# A minibinder for a Robinsoniella B12-binding domain-containing protein

Target: MMIMTLNEQFVKAIEDLDEDKALELTDQLMQNGVNWMVILDLLQTGVKLVGNRYEEGEYFIADLIMSGIIFRSVIEHYGVIVPGILDISLSSDTPCMVMGTVEGDVHDIGKDIFISLLAAQGIRVIDLGTDTSPKVFADSIRTYAPKVVGMSGIMNFAVSSMKRTIDLICQEGLRDQIKIIVGGCCITAEMAENIGADAYSGDLLDGSALCKKWIFETEAD

Starting binder: MSKKLTKKEKRLKASNEIKKVFEKYKDSDDREAEAKEIAKILKEYSPKNSDEYYYSLAEFIVSLYNQELPVSEKMEKIFDFLLKQLLS

Predicted starting complex, target first:
């Protein structure tokens, strides 16, 4: 008789594309005090196993899509609504990033998912929350000395809020010590350049990869 | 007393139906008709979203199916497509 841990049952539920069981087991893992970052790692492990079955011919392209849908369902239902779970206590030697949704914008789901992707890559992220003023961004740069600052916004006015934030960072002499990435459905590469950001993120995966590059690749600068 | 399909059985049915659509259109250039048939299957499987959503997802699936990419790159494109909507 084999007894499977909750962790093993969760990974198998993802591998088997059983969304209902995956959501049920997410609840059980969280109730047992399992760290959300462990749950996210298990989720990614299960998705990798779906990819293996696809390569072996057992699964088809629709099954790959379903694994992405299940991943999103777990993130939407549990990962983005648990306060403080994305405050990842990494070692003091781990690079730091500061992230927030700009002033006047209260949307946090995309920001929270981006933070989760960064944390899965070993990046310590300080989440400033939503409706974050330029002063709070500047104060956080002084406090945490991050390598990267991320700004999120999805409303049409978000670009002007990002510009005011970058302007304050410059005025306070903090600009040259950081890289700034901006993201959201209303941002273009041209807008990001015009407001003084170092990059814009057109999608979460490309954006997280760029942040990883900035943080982990040692600069001679 | 008829048996009701489990969620696993519904998923496998939808996956198999999509596979049949790809086989039906393997020698055709009519990607619009192919995407429309797949969108109908997706809507029947999970009827909680708009017709526009299912057509967009079906177009994405058709495009991805026809690309010769490693599974890791296909997964990256899938996650990008599905998670990008959470920023809107």
């Amino acid at each position: 008789m084999m007894i499977m841990t909750l962790n093993e049952q969760f990974v198998k539920a993802i591998e088997d594309l059983d969304e209902d069981k995956a959501l049920e087991l997410t609840d059980q893992l969280m109730q047992n005090g399992v760290n959300w970052m462990v749950i996210l790692d298990l989720l990614q492990t299960g998705v990798k196993l779906v990819g293996n079955r696809y390569e072996e011919g057992e699964y088809f392209i629709a099954d790959l899509i379903m694994s992405g849908i299940i991943f999103r369902s777990v993130i939407e239902h549990y990962g983005v609504i648990v306060p403080g779970i994305l405050d990842i206590s990494l070692s003091s030697d781990t690079p730091c990033m500061v992230m927030g949704t700009v002033e006047g914008d209260v949307h946090d789901i995309g920001k929270d998912i981006f933070i989760s992707l960064l944390a899965a890559q070993g990046i310590r992220v300080i989440d400033l929350g939503t409706d974050t003023s330029p002063k709070v961004f500047a104060d956080s740069i002084r406090t945490y000395a991050p390598k990267v600052v991320g700004m999120s916004g999805i409303m049409n006015f978000a670009v002007s809020s990002m510009k005011r934030t970058i302007d304050l960072i410059c005025q306070e002499g903090l600009r040259d010590q950081i890289k700034i990435i901006v993201g959201g459905c209303c941002i273009t590469a041209e807008m990001a350049e015009n407001i003084g950001a170092d990059a814009y993120s057109g999608d979460l995966l490309d954006g997280s990869a760029l942040c990883k590059k900035w943080i982990f690749e040692t600069e001679a600068d | 007393m008829s048996k009701k399909l489990t969620k696993k059985e519904k998923r496998l049915k939808a996956s198999n139906e999509i596979k049949k659509v790809f086989e039906k259109y393997k020698d055709s250039d009519d990607r619009e008709a192919e995407a429309k048939e797949i969108a109908k299957i997706l809507k029947e499987y999970s009827p909680k979203n708009s017709d526009e959503y299912y057509y967009s997802l079906a177009e994405f699936i058709v495009s991805l199916y026809n690309q010769e990419l490693p599974v890791s790159e296909k997964m990256e494109k899938i996650f990008d497509f599905l998670l990008k909507q959470l920023l809107s």

All structures and binding outcomes here were computed, not measured.

## Binder helix 3 and its neighbours

In round 1, swapping binder Leu57 to Phe, Ile61 to Leu, Leu64 to Tyr and Glu76 to Arg sharply lowered predicted affinity relative to the reference, the best design so far. Leu57 and Ile61 had rested on target Ile65, and Leu64 on target Ile61. The variant could not be placed reliably; the new rings may have crowded this hydrophobic patch.

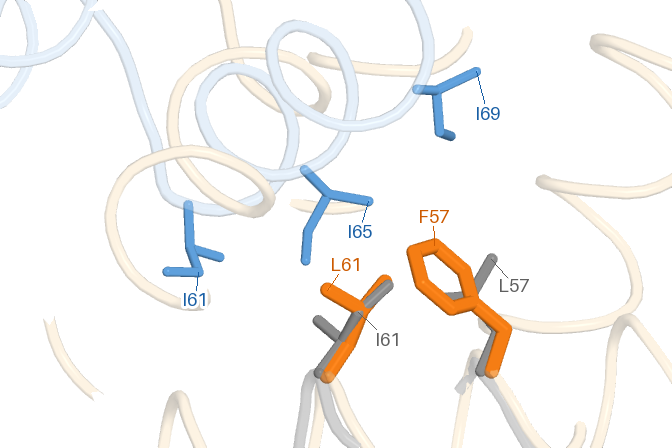
Binder Leu57 to Phe and Ile61 to Leu near target Ile61, Ile65 and Ile69, with old side chains gray, new ones orange and target residues blue. Here and below, any dashes link polar atoms that lie close in one sampled model; some don't hold up in repeat predictions, and the text doesn't count them.

Round 2 changed binder Tyr53 to Glu and Lys84 to Glu, and modelled binding declined. Tyr53's hydrogen bond to target Arg72 disappeared and the pose shifted. Despite a complementary charge, Glu53 found no lasting partner, perhaps lacking the reach. Position 84 made no steady contact with either side chain.

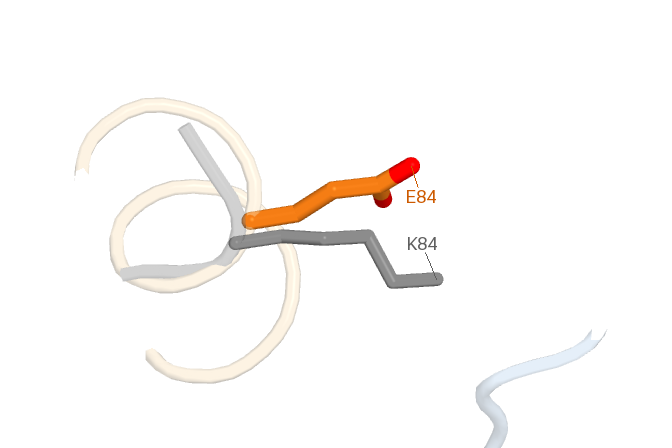
Binder Lys84 to Glu, with no target residue close enough to draw.

## Contacts along binder helices 1 and 4

In round 3, binder Arg11 to Gln, Lys19 to Tyr and Gln85 to Lys seemed to hurt predicted binding badly. Arg11 had formed a salt bridge with target Asp63 and a hydrogen bond to the Asp16 backbone. Lys19 had lain against target Phe60, and Gln85 had bonded to target Arg72. No dependable pose emerged. Losing the salt bridge and putting a positive charge beside Arg72 were both plausible causes.

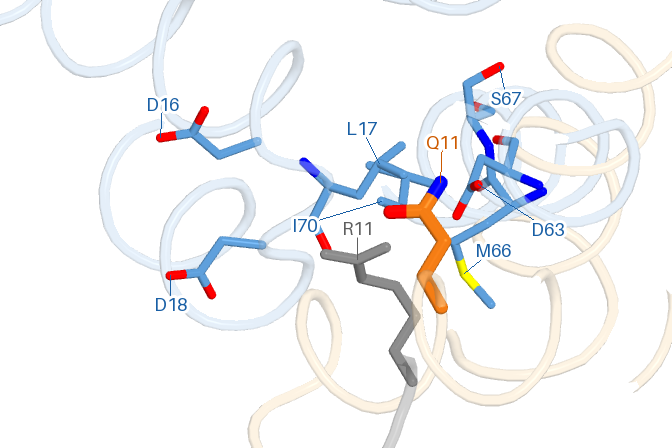
Binder Arg11 to Gln near target Asp16, Leu17 and Asp63.

Round 4's binder, with Lys7 to Pro, Leu83 to Gln and Ser88 to Phe, was a far weaker predicted hit than the reference. Lys7 had paired with target Asp20 and Leu83 had touched target Ile113, while Ser88 had no stable partner. The binding mode became uncertain. Proline can disturb a helix, and glutamine replaces a hydrophobic surface with a polar one.

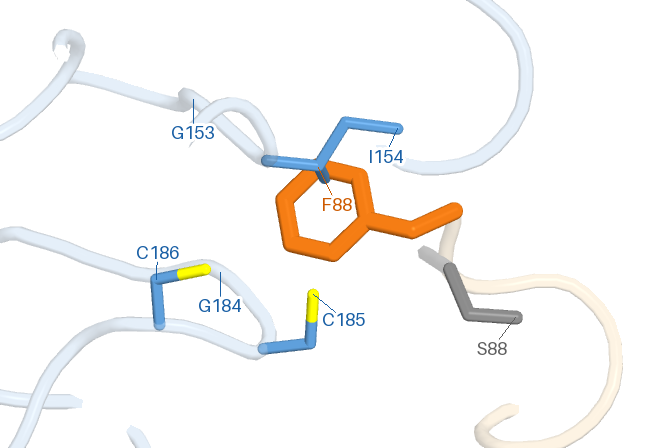
Binder Ser88 to Phe near target Ile154, Cys185 and Cys186.

In round 5, introducing binder Ile61 to Leu, Tyr65 to Lys, Phe79 to Trp and Leu87 to Val was predicted to lower binding. Ile61 had met target Ile65, Tyr65 had covered target Phe60 and Ile61, and Phe79 had sat against target Val47, Gly68 and Phe71. Without a trustworthy pose, added charge at 65 and bulk at 79 remained only suspects.

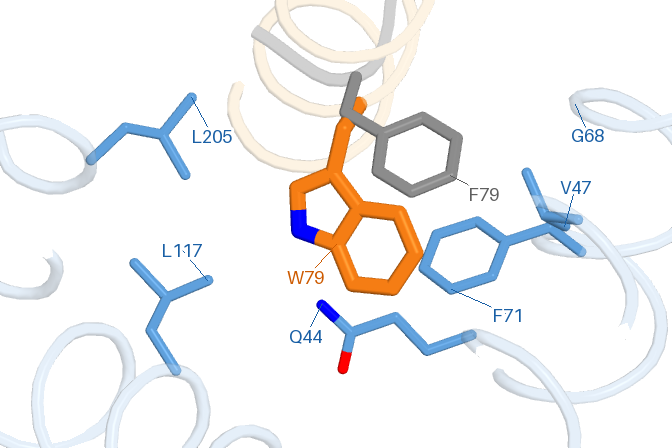
Binder Phe79 to Trp near target Val47, Gly68 and Phe71.

Round 6 swapped binder Lys74 to Ala and Ser88 to Leu, which greatly reduced computed affinity. Lys74 had both leaned on target Tyr54 and hydrogen-bonded to it, which alanine's methyl could not reproduce. The pose was again unresolved, so an effect from the previously unengaged position 88 could not be excluded.

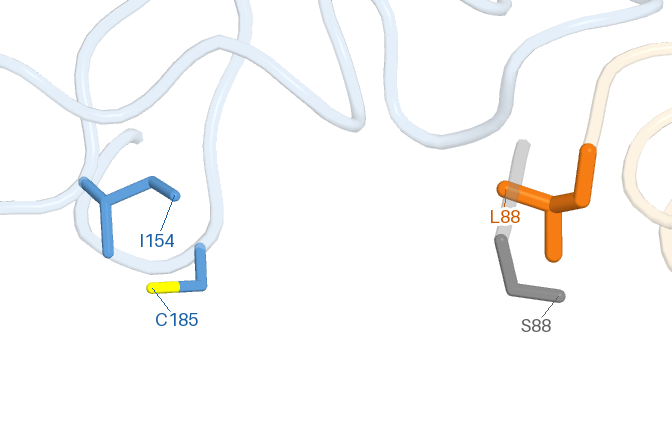
Binder Ser88 to Leu near target Ile154 and Cys185.

## Around the target's Met66, Phe71 and Arg72

Round 7 changed binder Tyr45 to Phe and Leu82 to Asn, and modelled binding improved. Phe45 kept target Met66 and added Ile70, nonpolar neighbours suited to a ring without a hydroxyl. Asn82 lay against target Gly68 and Arg72, giving up leucine's contact with Ile69. The pose also shifted, bringing binder Ala14 onto Met66 and breaking binder Tyr53's bond to Arg72, so neither swap could take sole credit. This became the reference.

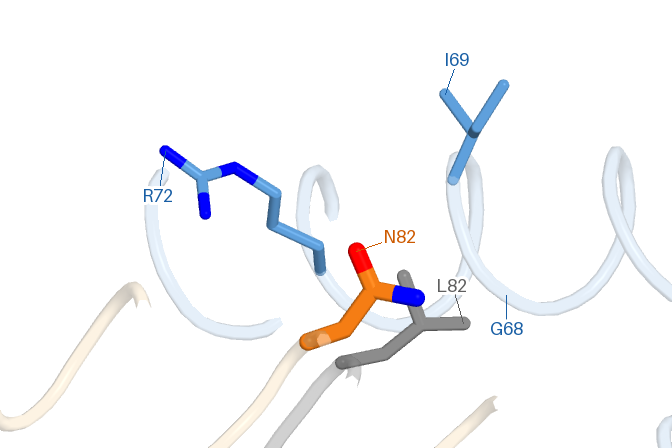
Binder Leu82 to Asn near target Gly68, Ile69 and Arg72.

In round 8, binder Lys7 to Ser, Asn49 to Phe and Leu83 to Ile seemed to help predicted binding. Ser7 added a hydrogen bond to target Asp18, which lysine had only rested against. Phe49 traded a hydrogen bond to target Arg72 for packing across Arg72, Ser73 and Glu76, whose aliphatic portions can support a ring. Ile83 stayed on target Phe71. All these swaps were carried forward.

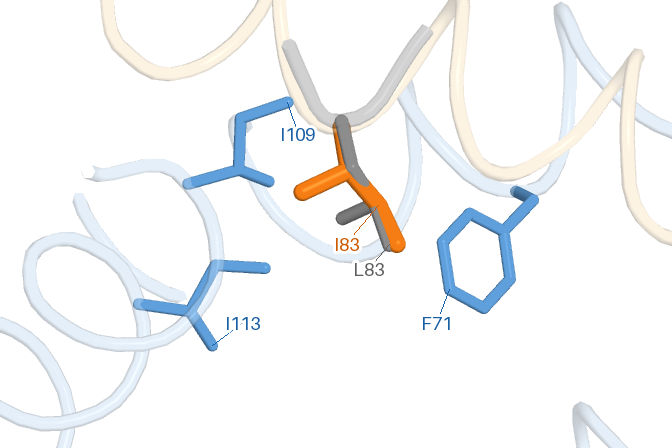
Binder Leu83 to Ile near target Phe71, Ile109 and Ile113.

Round 9's binder, with Ile83 to Ser and Leu87 to Trp, was a weaker predicted hit than the reference. Ser83 only grazed target Phe71, where isoleucine had packed, and Trp87 merely brushed target Ser116. Together with round 4, this suggested that position 83 preferred a hydrophobic side chain.

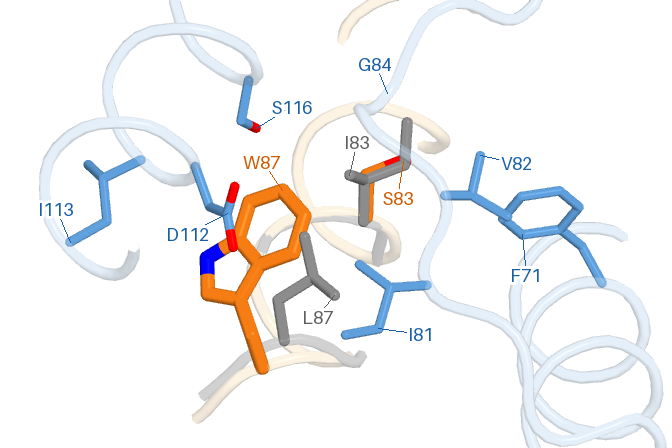
Binder Ile83 to Ser and Leu87 to Trp near target Phe71, Ile113 and Ser116.

## The target's Tyr54 to Ile65 stretch and nearby residues

In round 10, introducing binder Lys19 to Met and Val71 to Leu was expected to lower binding. Met19 kept target Phe60 and added Ile61, while Leu71 retained valine's partners, target Gly51, Tyr54, Glu55 and Leu64. However, binder Phe22 and Tyr65 both lost target Phe60, so the swaps may have unsettled neighbouring packing.

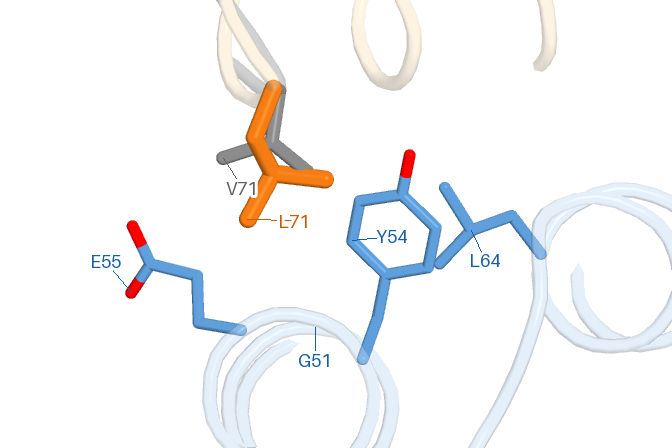
Binder Val71 to Leu near target Gly51, Tyr54, Glu55 and Leu64.

Round 11 swapped binder Ile61 to Met and Phe79 to Ile, which raised predicted affinity. Met61 touched the same target residues as before: Ile61, Ala62 and Ile65. Ile79 kept target Phe71 but lost Val47 and Gly68. The contacts did not explain the gain, though flexible methionine might have fitted more easily. This variant became the reference.

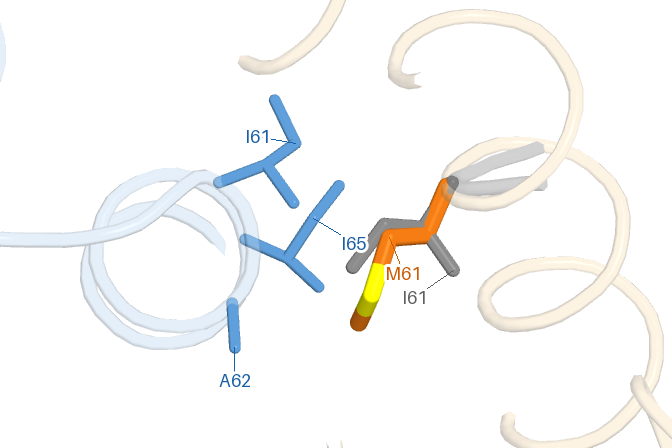
Binder Ile61 to Met near target Ile61, Ala62 and Ile65.

Round 12 changed binder Arg11 to Pro, Leu42 to Gly, Ser46 to Lys and Lys74 to Ser, and computed binding declined. Pro11 kept target Leu17 but lost Tyr59 and the Asp63 salt bridge. Gly42 gave up target Ile65 and Ile69, and Ser74 lost the bond to target Tyr54. The pose shifted, and Lys46's salt bridge to target Glu19, replacing a hydrogen bond, apparently could not compensate.

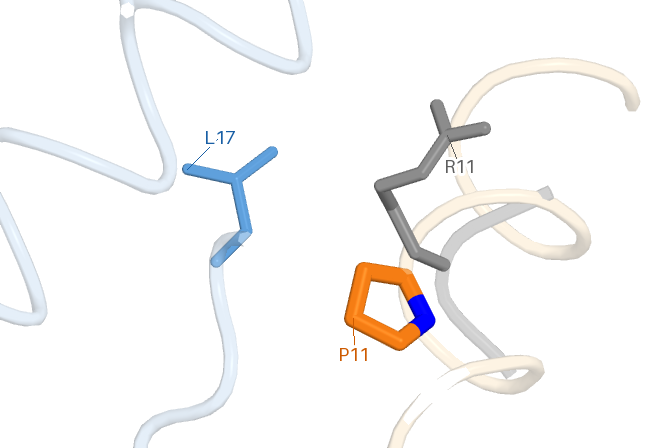
Binder Arg11 to Pro beside target Leu17.

In round 13, binder Met61 to Val, Tyr65 to Trp and Ser72 to Met seemed to hurt modelled binding. The shorter Val61 lost target Ala62. Trp65 left target Phe60 for Tyr54 and Leu64, while Met72 gained target Lys48 and Gly51. Binder Lys19 and Phe22 also came off target Phe60, suggesting, as in round 10, that covering this ring mattered.

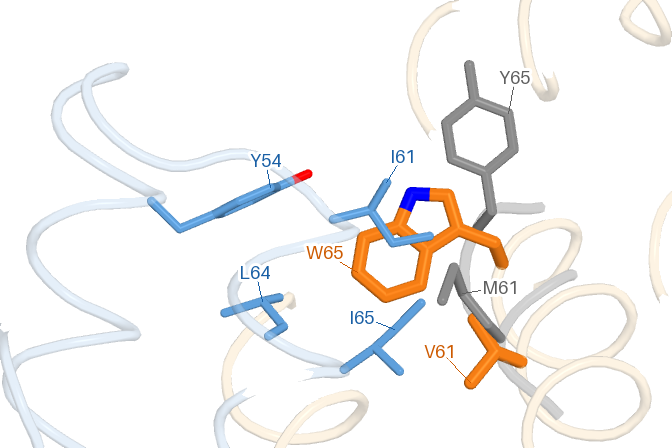
Binder Met61 to Val and Tyr65 to Trp near target Tyr54, Ile61, Leu64 and Ile65.

## The binder's loop and the helices around it

Round 14's binder, with Ile18 to Ala, Phe49 to Tyr, Phe60 to Met and Tyr65 to His, was a stronger predicted hit than the reference. Tyr49 stayed on target Arg72, and its hydroxyl allowed a hydrogen bond to target Glu76. Met60 settled onto target Ile65, which phenylalanine had scarcely reached. Ala18 exchanged target Ala62 for Phe60, and His65 preserved the contacts with target Phe60 and Ile61. The swaps were adopted together, their individual contributions unknown.

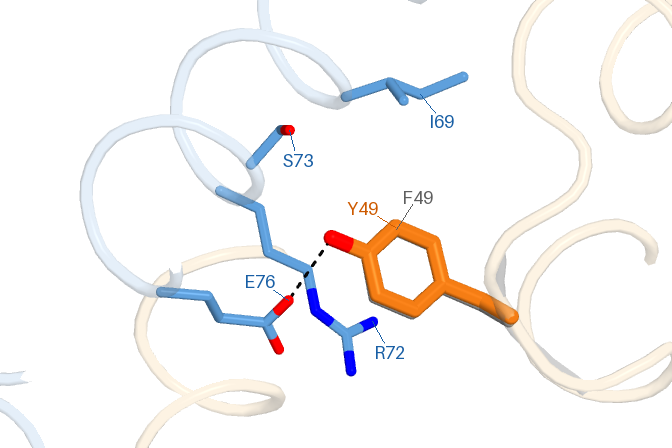
Binder Phe49 to Tyr near target Arg72, Ser73 and Glu76.

In round 15, introducing binder Ser15 to Ala and Phe45 to Pro was predicted to leave binding roughly intact. Ala15 lost the hydrogen bond to target Asp63, and Pro45 let go of target Met66 and Ile70. Binder Arg11 picked up Met66, but the contacts did not really explain this tolerance. The reference was retained.

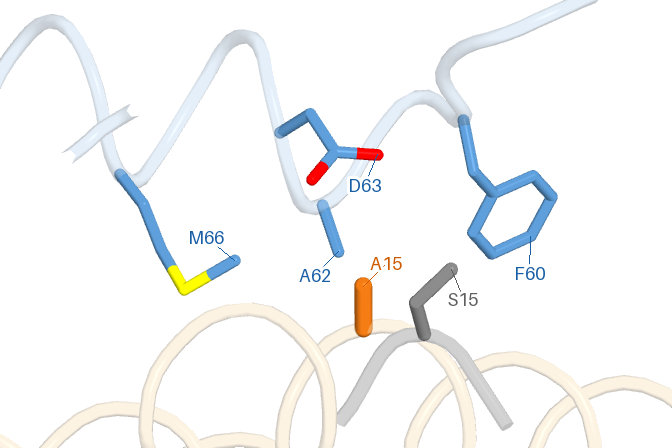
Binder Ser15 to Ala near target Phe60, Ala62, Asp63 and Met66.

Round 16 swapped binder Ser15 to Val and Lys48 to Asn, which kept computed affinity about level. Val15 replaced the bond to target Asp63 with packing on target Phe60. Asn48 lost lysine's salt bridge to target Glu19 and its bond to target Ser73, which binder Tyr49 took over. These polar links appeared replaceable, and the reference stood.

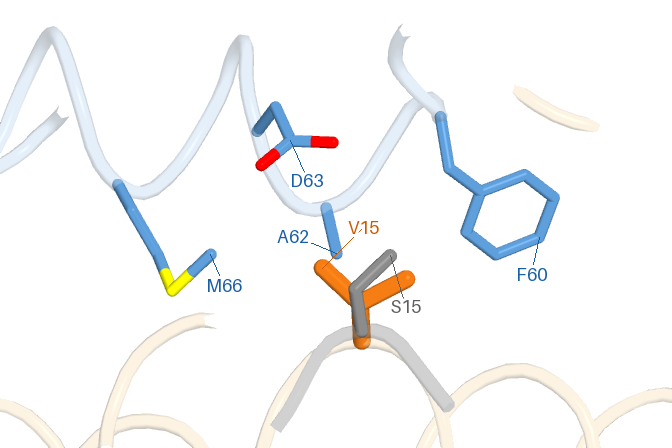
Binder Ser15 to Val near target Phe60, Ala62, Asp63 and Met66.

Round 17 changed binder Phe45 to Tyr, Met61 to Phe and Ile78 to Phe, and predicted binding fell steeply. Tyr45 bonded to the backbone of target Leu17 and traded Ile70 for Ile69. Phe61 added target Phe60, and Phe78 kept target Leu64 and Ile65. Yet binder Phe22 and Leu64 lost target Ile61, and binder Met60 lost target Ile65. The new rings may have displaced their neighbours.

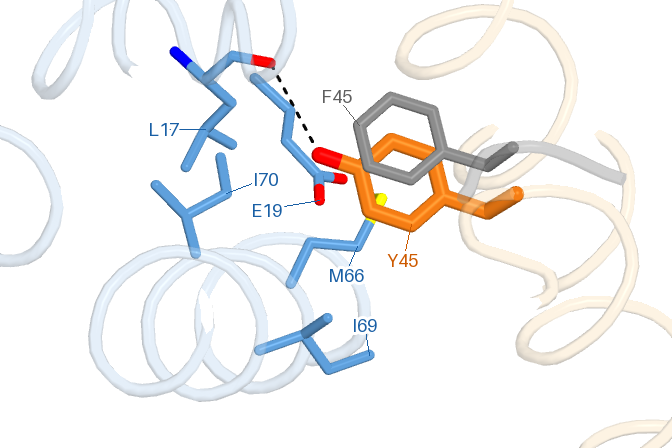
Binder Phe45 to Tyr near target Leu17, Met66, Ile69 and Ile70.

In round 18, binder Tyr54 to Arg and Met60 to Phe seemed to hurt modelled binding. Arg54 lost a faint contact with target Ile69, and binder Leu42 also slipped off that residue. Phe60 again only skimmed target Ile65. This agreed with round 14 in favoring methionine at binder position 60, although neither round isolated it.

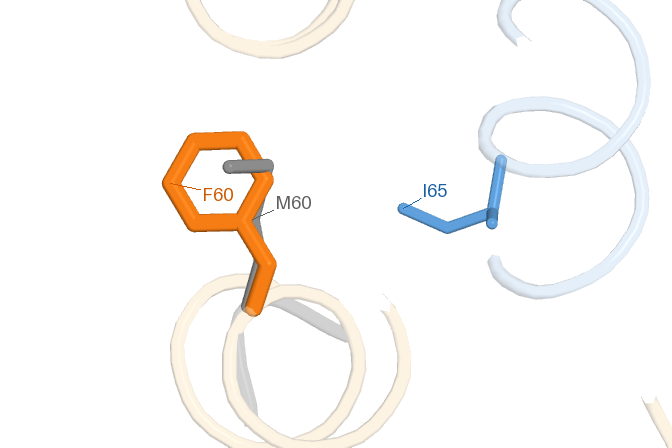
Binder Met60 to Phe beside target Ile65.

## The interface as a whole

The best design came from round 14 and included the swaps of rounds 7, 8 and 11. It had a confidently modelled interface and far better predicted binding than the start.

Final binder: MSKKLTSKEKRLKASNEAKKVFEKYKDSDDREAEAKEIAKILKEFSPKYSDEYYYSLAEMMVSLHNQELPVSEKMEKIIDFNIKQLLS

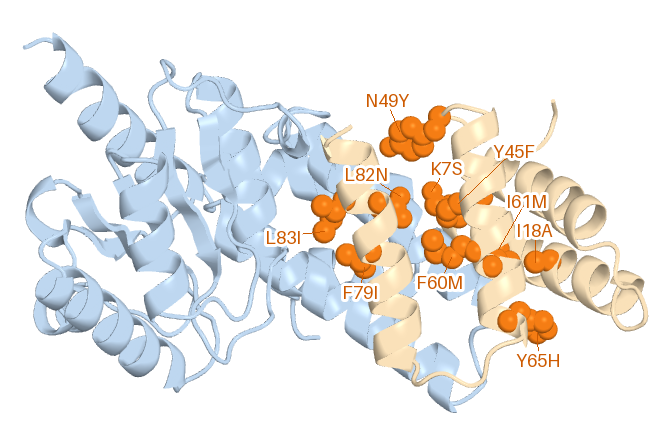
The final complex, with the target pale blue, the binder pale orange and side chains that differ from the start as orange spheres.

Because swaps always came in groups, preferences at single positions remained inferences. The predictions favored aliphatic side chains over the target's hydrophobic Ile61, Leu64, Ile65 and Ile69, supplied by binder Leu42, Leu57, Met60, Met61, Leu64 and Ile78. They also favored covering target Phe60 with binder Ala18, Lys19, Phe22 and His65, and meeting target Phe71 with isoleucines at binder positions 79 and 83.

Around that core, the favored binder placed Arg11's positive charge at target Asp63, Lys74's long chain along target Tyr54 and Ser7's hydroxyl at target Asp18. Binder Tyr49, Tyr53 and Asn82 lay against target Arg72, with Tyr49 also bonding to target Glu76. Binder positions 15, 45 and 48 tolerated some change.

The predictions argued against extra aromatic bulk in the binder's central contacts, polar side chains at position 83, shortening Arg11 or Lys74, and gaining new contacts at the cost of uncovering target Phe60.